Fitting a nanobody to a bacterial SnoaL-like domain

How does a binder cover a surface that is greasy in one place, charged in the next, and elsewhere offers mostly backbone? That was the problem posed by this site on a bacterial SnoaL-like domain-containing protein, and the binder was a nanobody of 122 residues. The structures and outcomes that follow were predicted by a structural model and have not been verified by experiment.

The target sequence: MSLEEKIVSAVHTYLASFERKDLDAIIDLYADDCWIEDPVGSDRKVGKPALREFYQIAMDAGAKGTLESEIRVAGNEAAFAFCIEIETKKGPMTINPIDVMTFNEEGKITSMRAFFGPRNQRMV

The starting nanobody: QVQLQESGGGLVQAGGSLRLSCAKSGRSDNINAFGWFRQAPGKEREFVAAILSGERLTNYADSVKGRFTILRDKGMNTAYLQMNSLEPEDTAVYYCAAGDLFFFYEGGFEFWGQGTQVTVSS

Predicted structure:
């Protein structure tokens, strides 16, 4: 598979893994030397143990991910718009981020930045 | 388990200032945001302000913009609400909240304090 094909496959797996609550599948998409900012402006979470804690919280909230745009790939980077639906005590809520990811030569994610703020959140 | 305790409430005259503090204690895993909410008698609890860990990303309710400032320490153990130019309409019980996710709705905050009364007299 080309690097582009690996990147596109990784993004689809990433989004599908939330509904399946497949934490191992998400973590296996990352390189060992990785970090995230979710959202951009928050403290970086560095390395797989920190990411596992972060993604477990999202899965405990019942996160479901749906792609909203085609996946843009340029070189070793990708950007895509998507919707995460979660359950809250006041009902379902959506977040509509744009994620920007970088990848290594094996197609593993080396960084992820999620762009969203208050204007990208709403109760359903 | 995370526990939050507010302090600094009290009686103040209109035009005055107060600073609220919120001390976080207990095991503090994955706290990424502090928020302040308030509940006036007979009204629903409403959002006041939020601050994220890391960068100084803040958000404020329109009713308090320019008058209130949310602050936090670097370790995410203490949040503050500096309230200036207080109005009688600011009278409420003020609640500190903390959460793992970066929501600006109260459903996104898992941990809550017991509240501190702020009373603004004319």
């Amino acid at each position: 598979m080309s690097l582009e094909e690996k990147i596109v496959s990784a993004v689809h797996t990433y989004l599908a893994s939330f509904e399946r609550k497949d934490l191992d599948a998400i973590i296996d998409l990352y390189a060992d030397d990785c970090w995230i900012e979710d959202p951009v402006g928050s403290d970086r979470k560095v390395g797989k143990p920190a990411l596992r804690e972060f993604y477990q919280i999202a899965m405990d909230a019942g996160a479901k991910g749906t792609l909203e745009s085609e996946i843009r790939v340029a070189g070793n980077e990708a950007a895509f718009a998507f919707c995460i639906e979660i359950e809250t005590k006041k009902g379902p809520m959506t977040i509509n981020p744009i994620d920007v990811m970088t990848f290594n030569e094996e197609g593993k994610i080396t960084s992820m930045r999620a762009f969203f703020g208050p204007r990208n959140q709403r109760m359903v | 388990q995370v526990q939050l305790q507010e302090s600094g409430g009290g009686l103040v005259q209109a035009g005055g200032s107060l600073r609220l503090s919120c001390a976080k204690s207990g095991r503090s895993d994955n706290i990424n945001a502090f928020g302040w909410f308030r509940q006036a008698p007979g009204k629903e609890r409403e959002f006041v302000a939020a601050i994220l860990s890391g960068e100084r990303l803040t958000n404020y309710a329109d009713s308090v913009k320019g008058r209130f400032t949310i602050l936090r320490d670097k370790g995410m153990n203490t949040a503050y609400l500096q309230m200036n130019s207080l109005e009688p309409e600011d009278t409420a019980v003020y609640y500190c909240a903390a959460g793992d996710l970066f929501f600006f709705y109260e459903g996104g905050f898992e941990f809550w304090g017991q509240g501190t009364q702020v009373t603004v007299s004319s």

Residues are numbered sequentially along each chain, not by an antibody scheme. At the start, the binder's CDR3 made most of the contacts, with F102, F103, F104 and Y105 spread over the target's strands and loops and E106 forming a salt bridge to target K90. CDR1 reached a target helix, and CDR2 lay along the loop around target G41. Every edit was made in the binder, on the running best.

In trial 1, introducing L52->V + S53->K + Y105->W was predicted to lower binding. Binder L52 had rested on target P39, S53 had grazed G41 to D43, and Y105 had lain against M93 and Q121. The model could not place the variant reliably, so shorter reach at 52 and added bulk at 53 and 105 remained only possible causes.

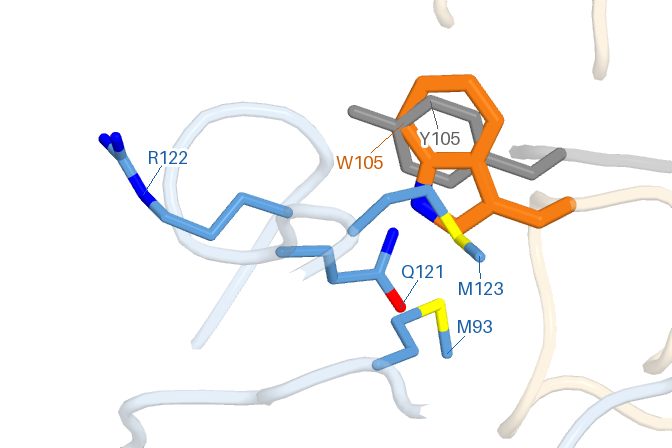
Y105->W beside target M93, Q121 and M123, with the old side chain gray, the new one orange and target residues blue. In every panel, a dashed line is a polar contact in that particular model; the text goes by what most predictions agree on, which may be fewer bonds.

In trial 2, with N30->Q + G54->I + L101->V in place, the binder was expected to underperform the running best. Its N30 and L101 had both leaned on target I57, while G54 skimmed the G41 loop. No dependable complex emerged. A branched side chain may have been awkward where glycine had left the backbone free.

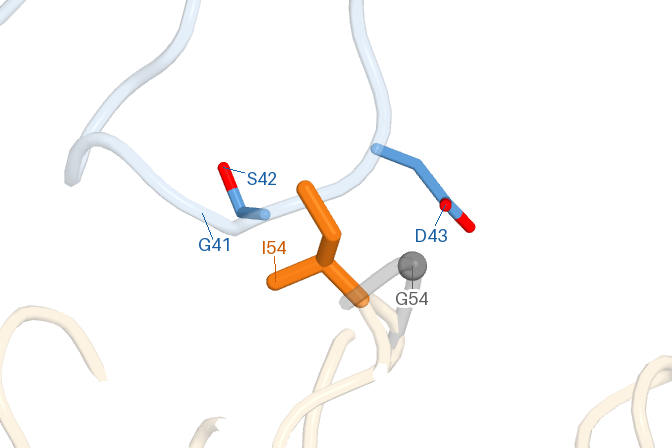
G54->I near target G41, S42 and D43, with the variant laid onto the earlier design's pose.

Within the binder, the F102->L + F103->I + F104->D edits of trial 3 decreased predicted affinity. F102 had covered target D38, P39, S42 and F116; F103 had met I86, M93 and I95; and F104 had lain over G117 and P118. The binding position became uncertain, perhaps because so much aromatic surface disappeared at once.

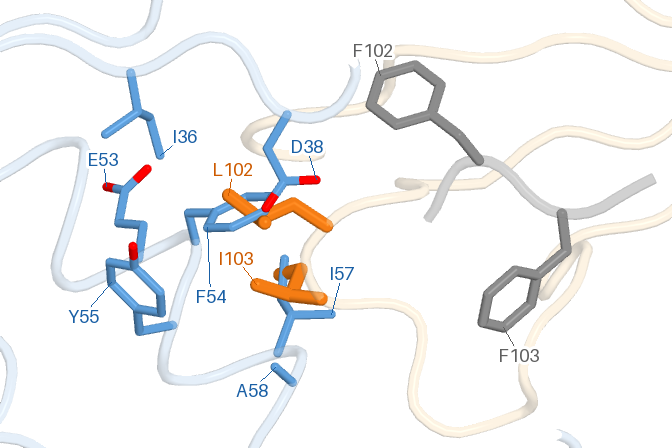
F102->L + F103->I among target D38, F54 and I57, with the variant laid onto the earlier design's pose.

Introducing N30->S + L57->S in trial 4 reduced computed binding. Binder N30 had touched target I57, and binder L57 had covered target G41. Serine offered less reach at both places and probably covered less surface, though the model gave no trustworthy arrangement to check.

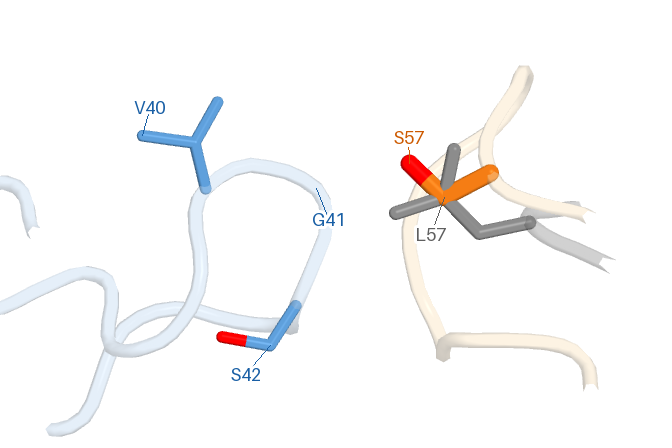
L57->S beside target V40, G41 and S42.

With S53->N + F104->I in place, the trial 5 binder fell behind the running best in the model and could not be docked with confidence. Its S53 had been peripheral, whereas F104 had packed on target G117 and P118, with a backbone hydrogen bond to Q121. Flat rings sit well against glycine and proline, and isoleucine may have been a poor substitute.

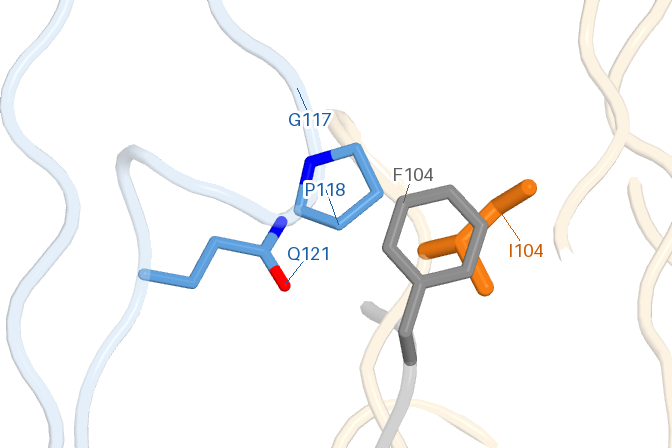
F104->I near target G117, P118 and Q121, with the variant laid onto the earlier design's pose.

In trial 6, S53->P + F102->L + G107->I decreased the binder's predicted affinity. Its S53 had only brushed the target's G41 loop and G107 had brushed target T88, but F102 had packed broadly around P39. Again the complex was poorly defined. Either losing the ring or stiffening the loops could have been responsible.

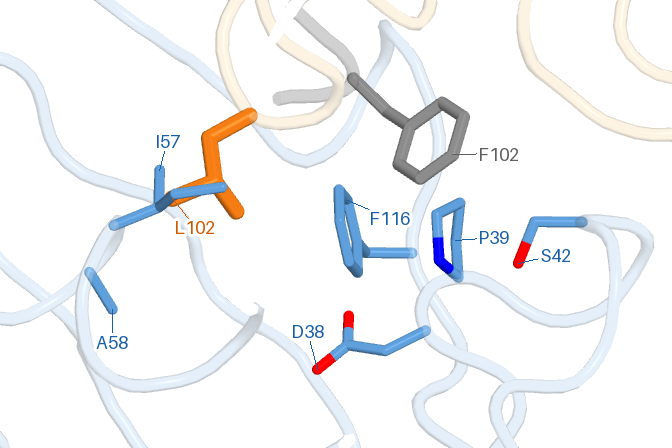
F102->L beside target D38, P39, S42 and F116.

Introducing F103->L + F104->Y in trial 7 was predicted to raise binding greatly, and this design became the running best. Binder L103 kept the contacts with target I86, M93 and I95, suggesting that this greasy patch did not require a ring. Y104 still covered G117 and P118 and kept the backbone bond to Q121. Elsewhere, binder L101 gained target A61, while N30 eased off target I57 and F102 off target D38. The loop may have settled more comfortably, but such modest shifts hardly explained the size of the gain, and neither edit could be credited alone.

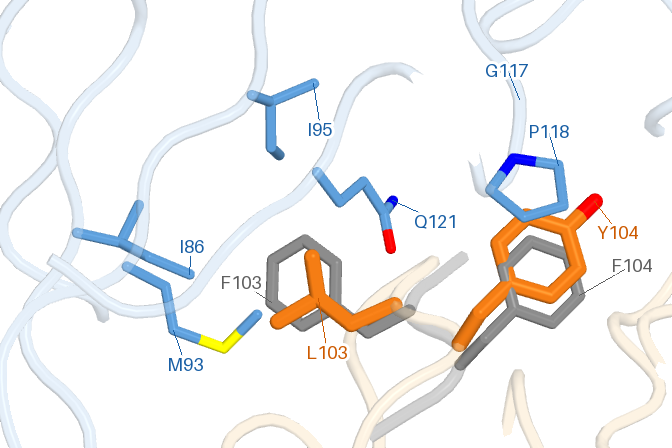
F103->L + F104->Y against target I86, M93, I95, G117, P118 and Q121.

With D29->S + E55->R in place in trial 8, the binder was computed to fall far below the running best. Its D29 had made no lasting contact, and S29 gained a hydrogen bond to target E53. R55 kept the backbone-to-backbone bond that E55 had made with target G41, but binder L101 lost target A61. These contacts left so large a drop unexplained.

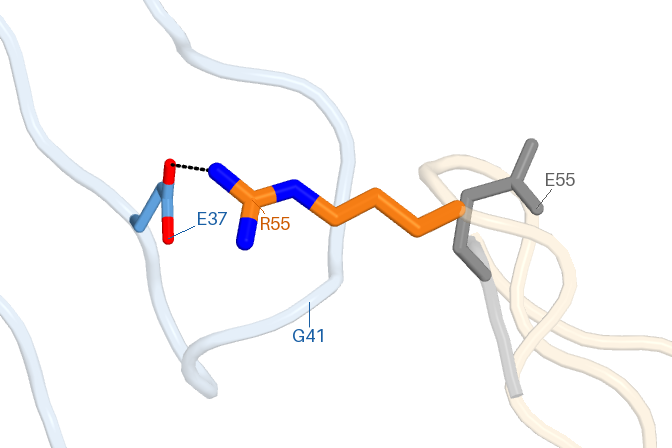
E55->R near target E37 and G41.

In trial 9, F102->I + Y104->I sharply decreased predicted affinity. The binder's rings had rested on target P39 and S42 and on G117 and P118, and both residues had bonded to Q121 through their backbones. The variant had no well-defined placement. Isoleucine could in principle make the same backbone bonds, so side-chain shape seemed the likelier problem.

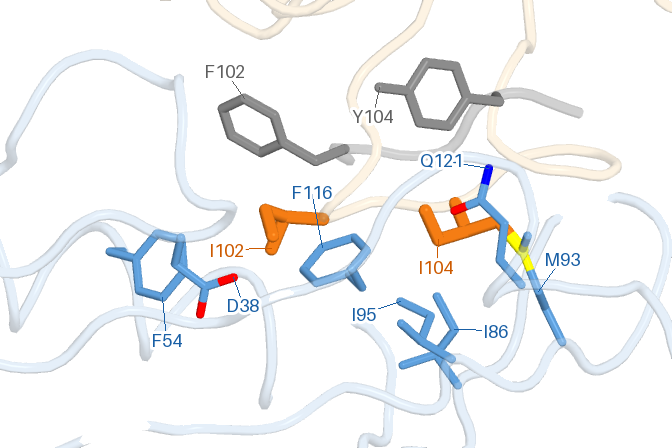
F102->I + Y104->I among target D38, F54, M93, F116 and Q121.

Introducing D100->R + F102->Y + G108->L in trial 10 lowered modelled binding substantially. Binder R100 gave up a faint touch on target I57, which L101 now packed against, and L108 turned a light contact with target M93 into packing on T88 and M93. Y102 kept target P39 and S42, added F54 and hydrogen-bonded to target K45, but lost its backbone bond to Q121. Binder Y105 also lost a hydrogen bond to the backbone of target P118. The new contacts may have come at the cost of pulling CDR3 out of register.

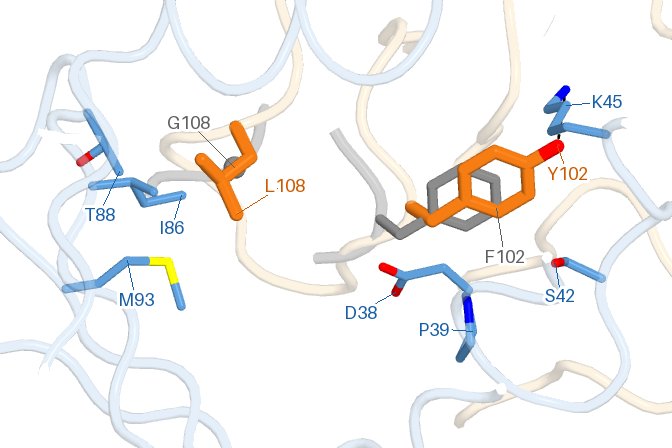
F102->Y + G108->L near target P39, S42, K45, T88 and M93.

With N30->I + L103->I + Y105->D in place, the trial 11 binder was predicted to outperform the running best, and replaced it. Where N30 had only grazed the target helix, I30 packed on its E53 and I57, plausibly giving CDR1 a nonpolar foothold. Binder I103 held the same target patch as leucine, so isoleucine there was unlikely to explain trial 3 by itself. D105 kept target M93 and reached M123, giving up tyrosine's packing on P118 and Q121 and its hydrogen bond to P118. A ring at 105 appeared dispensable, although the gain belonged to the edits together.

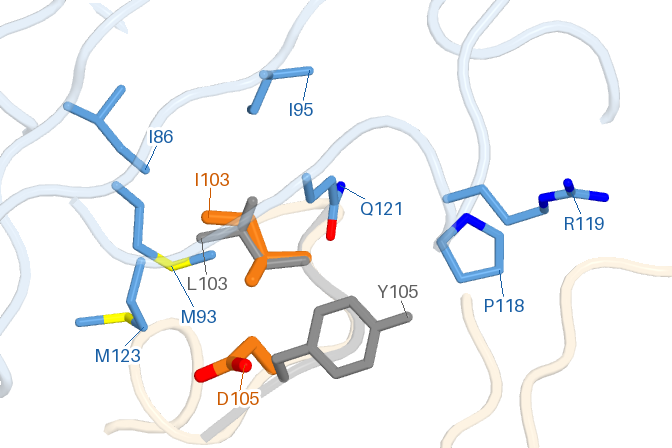
L103->I + Y105->D beside target I86, M93, I95, P118 and M123.

In trial 12, N32->E + E55->R decreased the binder's computed affinity. Its N32 had lacked a regular partner, whereas E32 formed a salt bridge with target K45, and R55 again preserved the backbone bond to target G41. Exposed salt bridges often gain little over contact with water, but the contacts did not account for a loss.

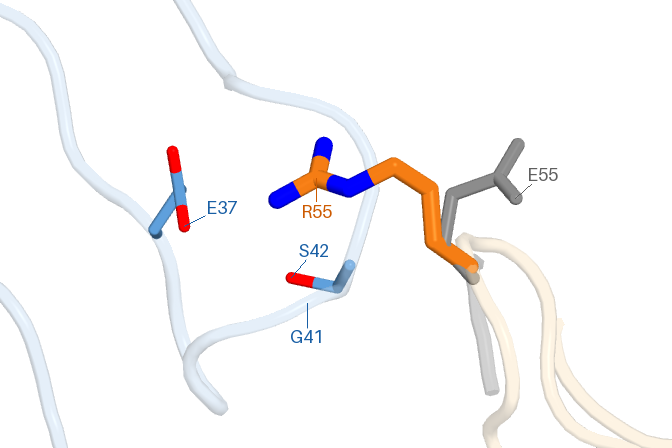
E55->R near target E37, G41 and S42.

Introducing F102->L + Y104->P in trial 13 was predicted to weaken binding severely. Binder F102 had by now been nestled against target P39, S42 and F54, with Y104 on G117 and P118. No convincing complex remained. Both rings were gone, and proline, lacking an amide hydrogen, may also have disturbed the backbone pairing with target Q121.

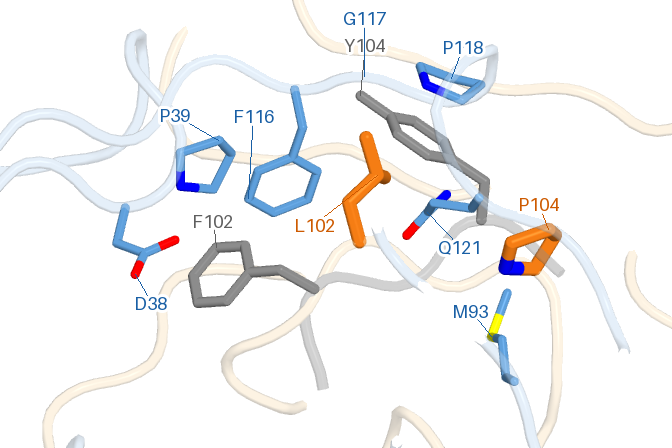
F102->L + Y104->P near target P39, F116, G117, P118 and Q121.

With D29->S + E55->R + G108->L in place in trial 14, the binder trailed the running best by a wide predicted margin and could not be positioned reliably. Neither its D29 nor its G108 had held the target steadily, while E55 had bonded to target G41. Arginine at 55 had now appeared in three losing variants, which cast suspicion on it without isolating it.

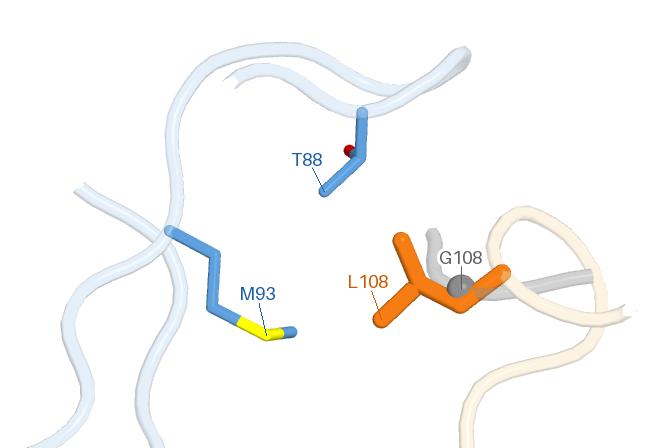
G108->L beside target T88 and M93.

In trial 15, F102->L + G107->E greatly decreased expected affinity, leaving the binding geometry unresolved. Binder F102 had packed on target P39, S42 and F54, and G107 had lain lightly against target T88, K89, K90 and M93. Glutamate might have seemed a match for those lysines, but any attraction apparently failed to offset losing the ring, the glycine or both.

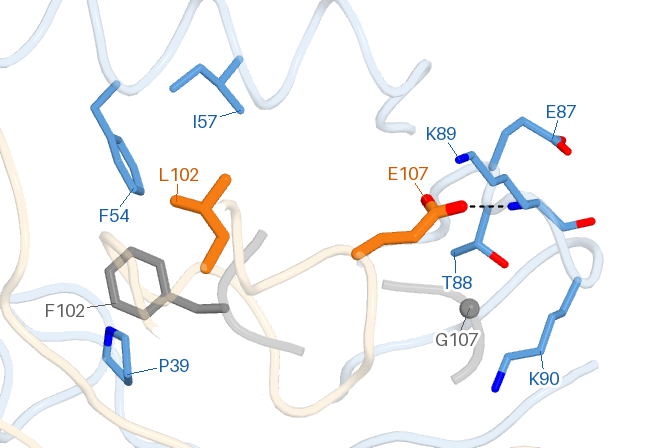
F102->L + G107->E near target P39, F54, T88, K89 and K90.

The best design overall came from trial 11. It carried N30->I + F103->I + F104->Y + Y105->D relative to the start and was predicted to bind far better, with a confidently modelled interface.

Its sequence: QVQLQESGGGLVQAGGSLRLSCAKSGRSDIINAFGWFRQAPGKEREFVAAILSGERLTNYADSVKGRFTILRDKGMNTAYLQMNSLEPEDTAVYYCAAGDLFIYDEGGFEFWGQGTQVTVSS

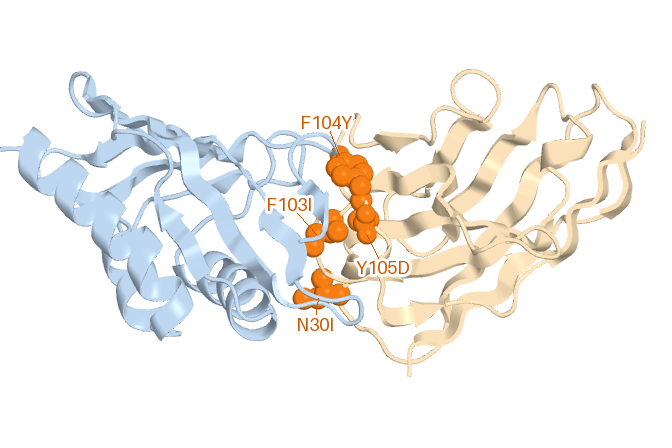
The whole final complex, with the target pale blue, the binder pale orange and the side chains that differ from the start as orange spheres.

So what did this target want? The predictions favored a binder anchored by CDR3: phenylalanine at 102 against target P39, S42 and F54, an aromatic ring at 104 over G117 and P118, and backbone bonds from both to Q121. Between them, leucine or isoleucine at 103 suited the target's I86, M93 and I95, while 105 accepted aspartate. Around that core, the favored binder set I30 and L101 against target I57 and A61, laid E55 and L57 along the G41 loop, and paired E106 with target K90, though its own R45 sat near that like charge.

The predictions argued against replacing binder F102, removing the ring at 104, placing arginine at 55, or enlarging the glycines at 54, 107 and 108, with the caution that none of these edits was tested alone. New polar contacts did not rescue the variants that made them, and the favored designs kept nonpolar packing and backbone hydrogen bonds together.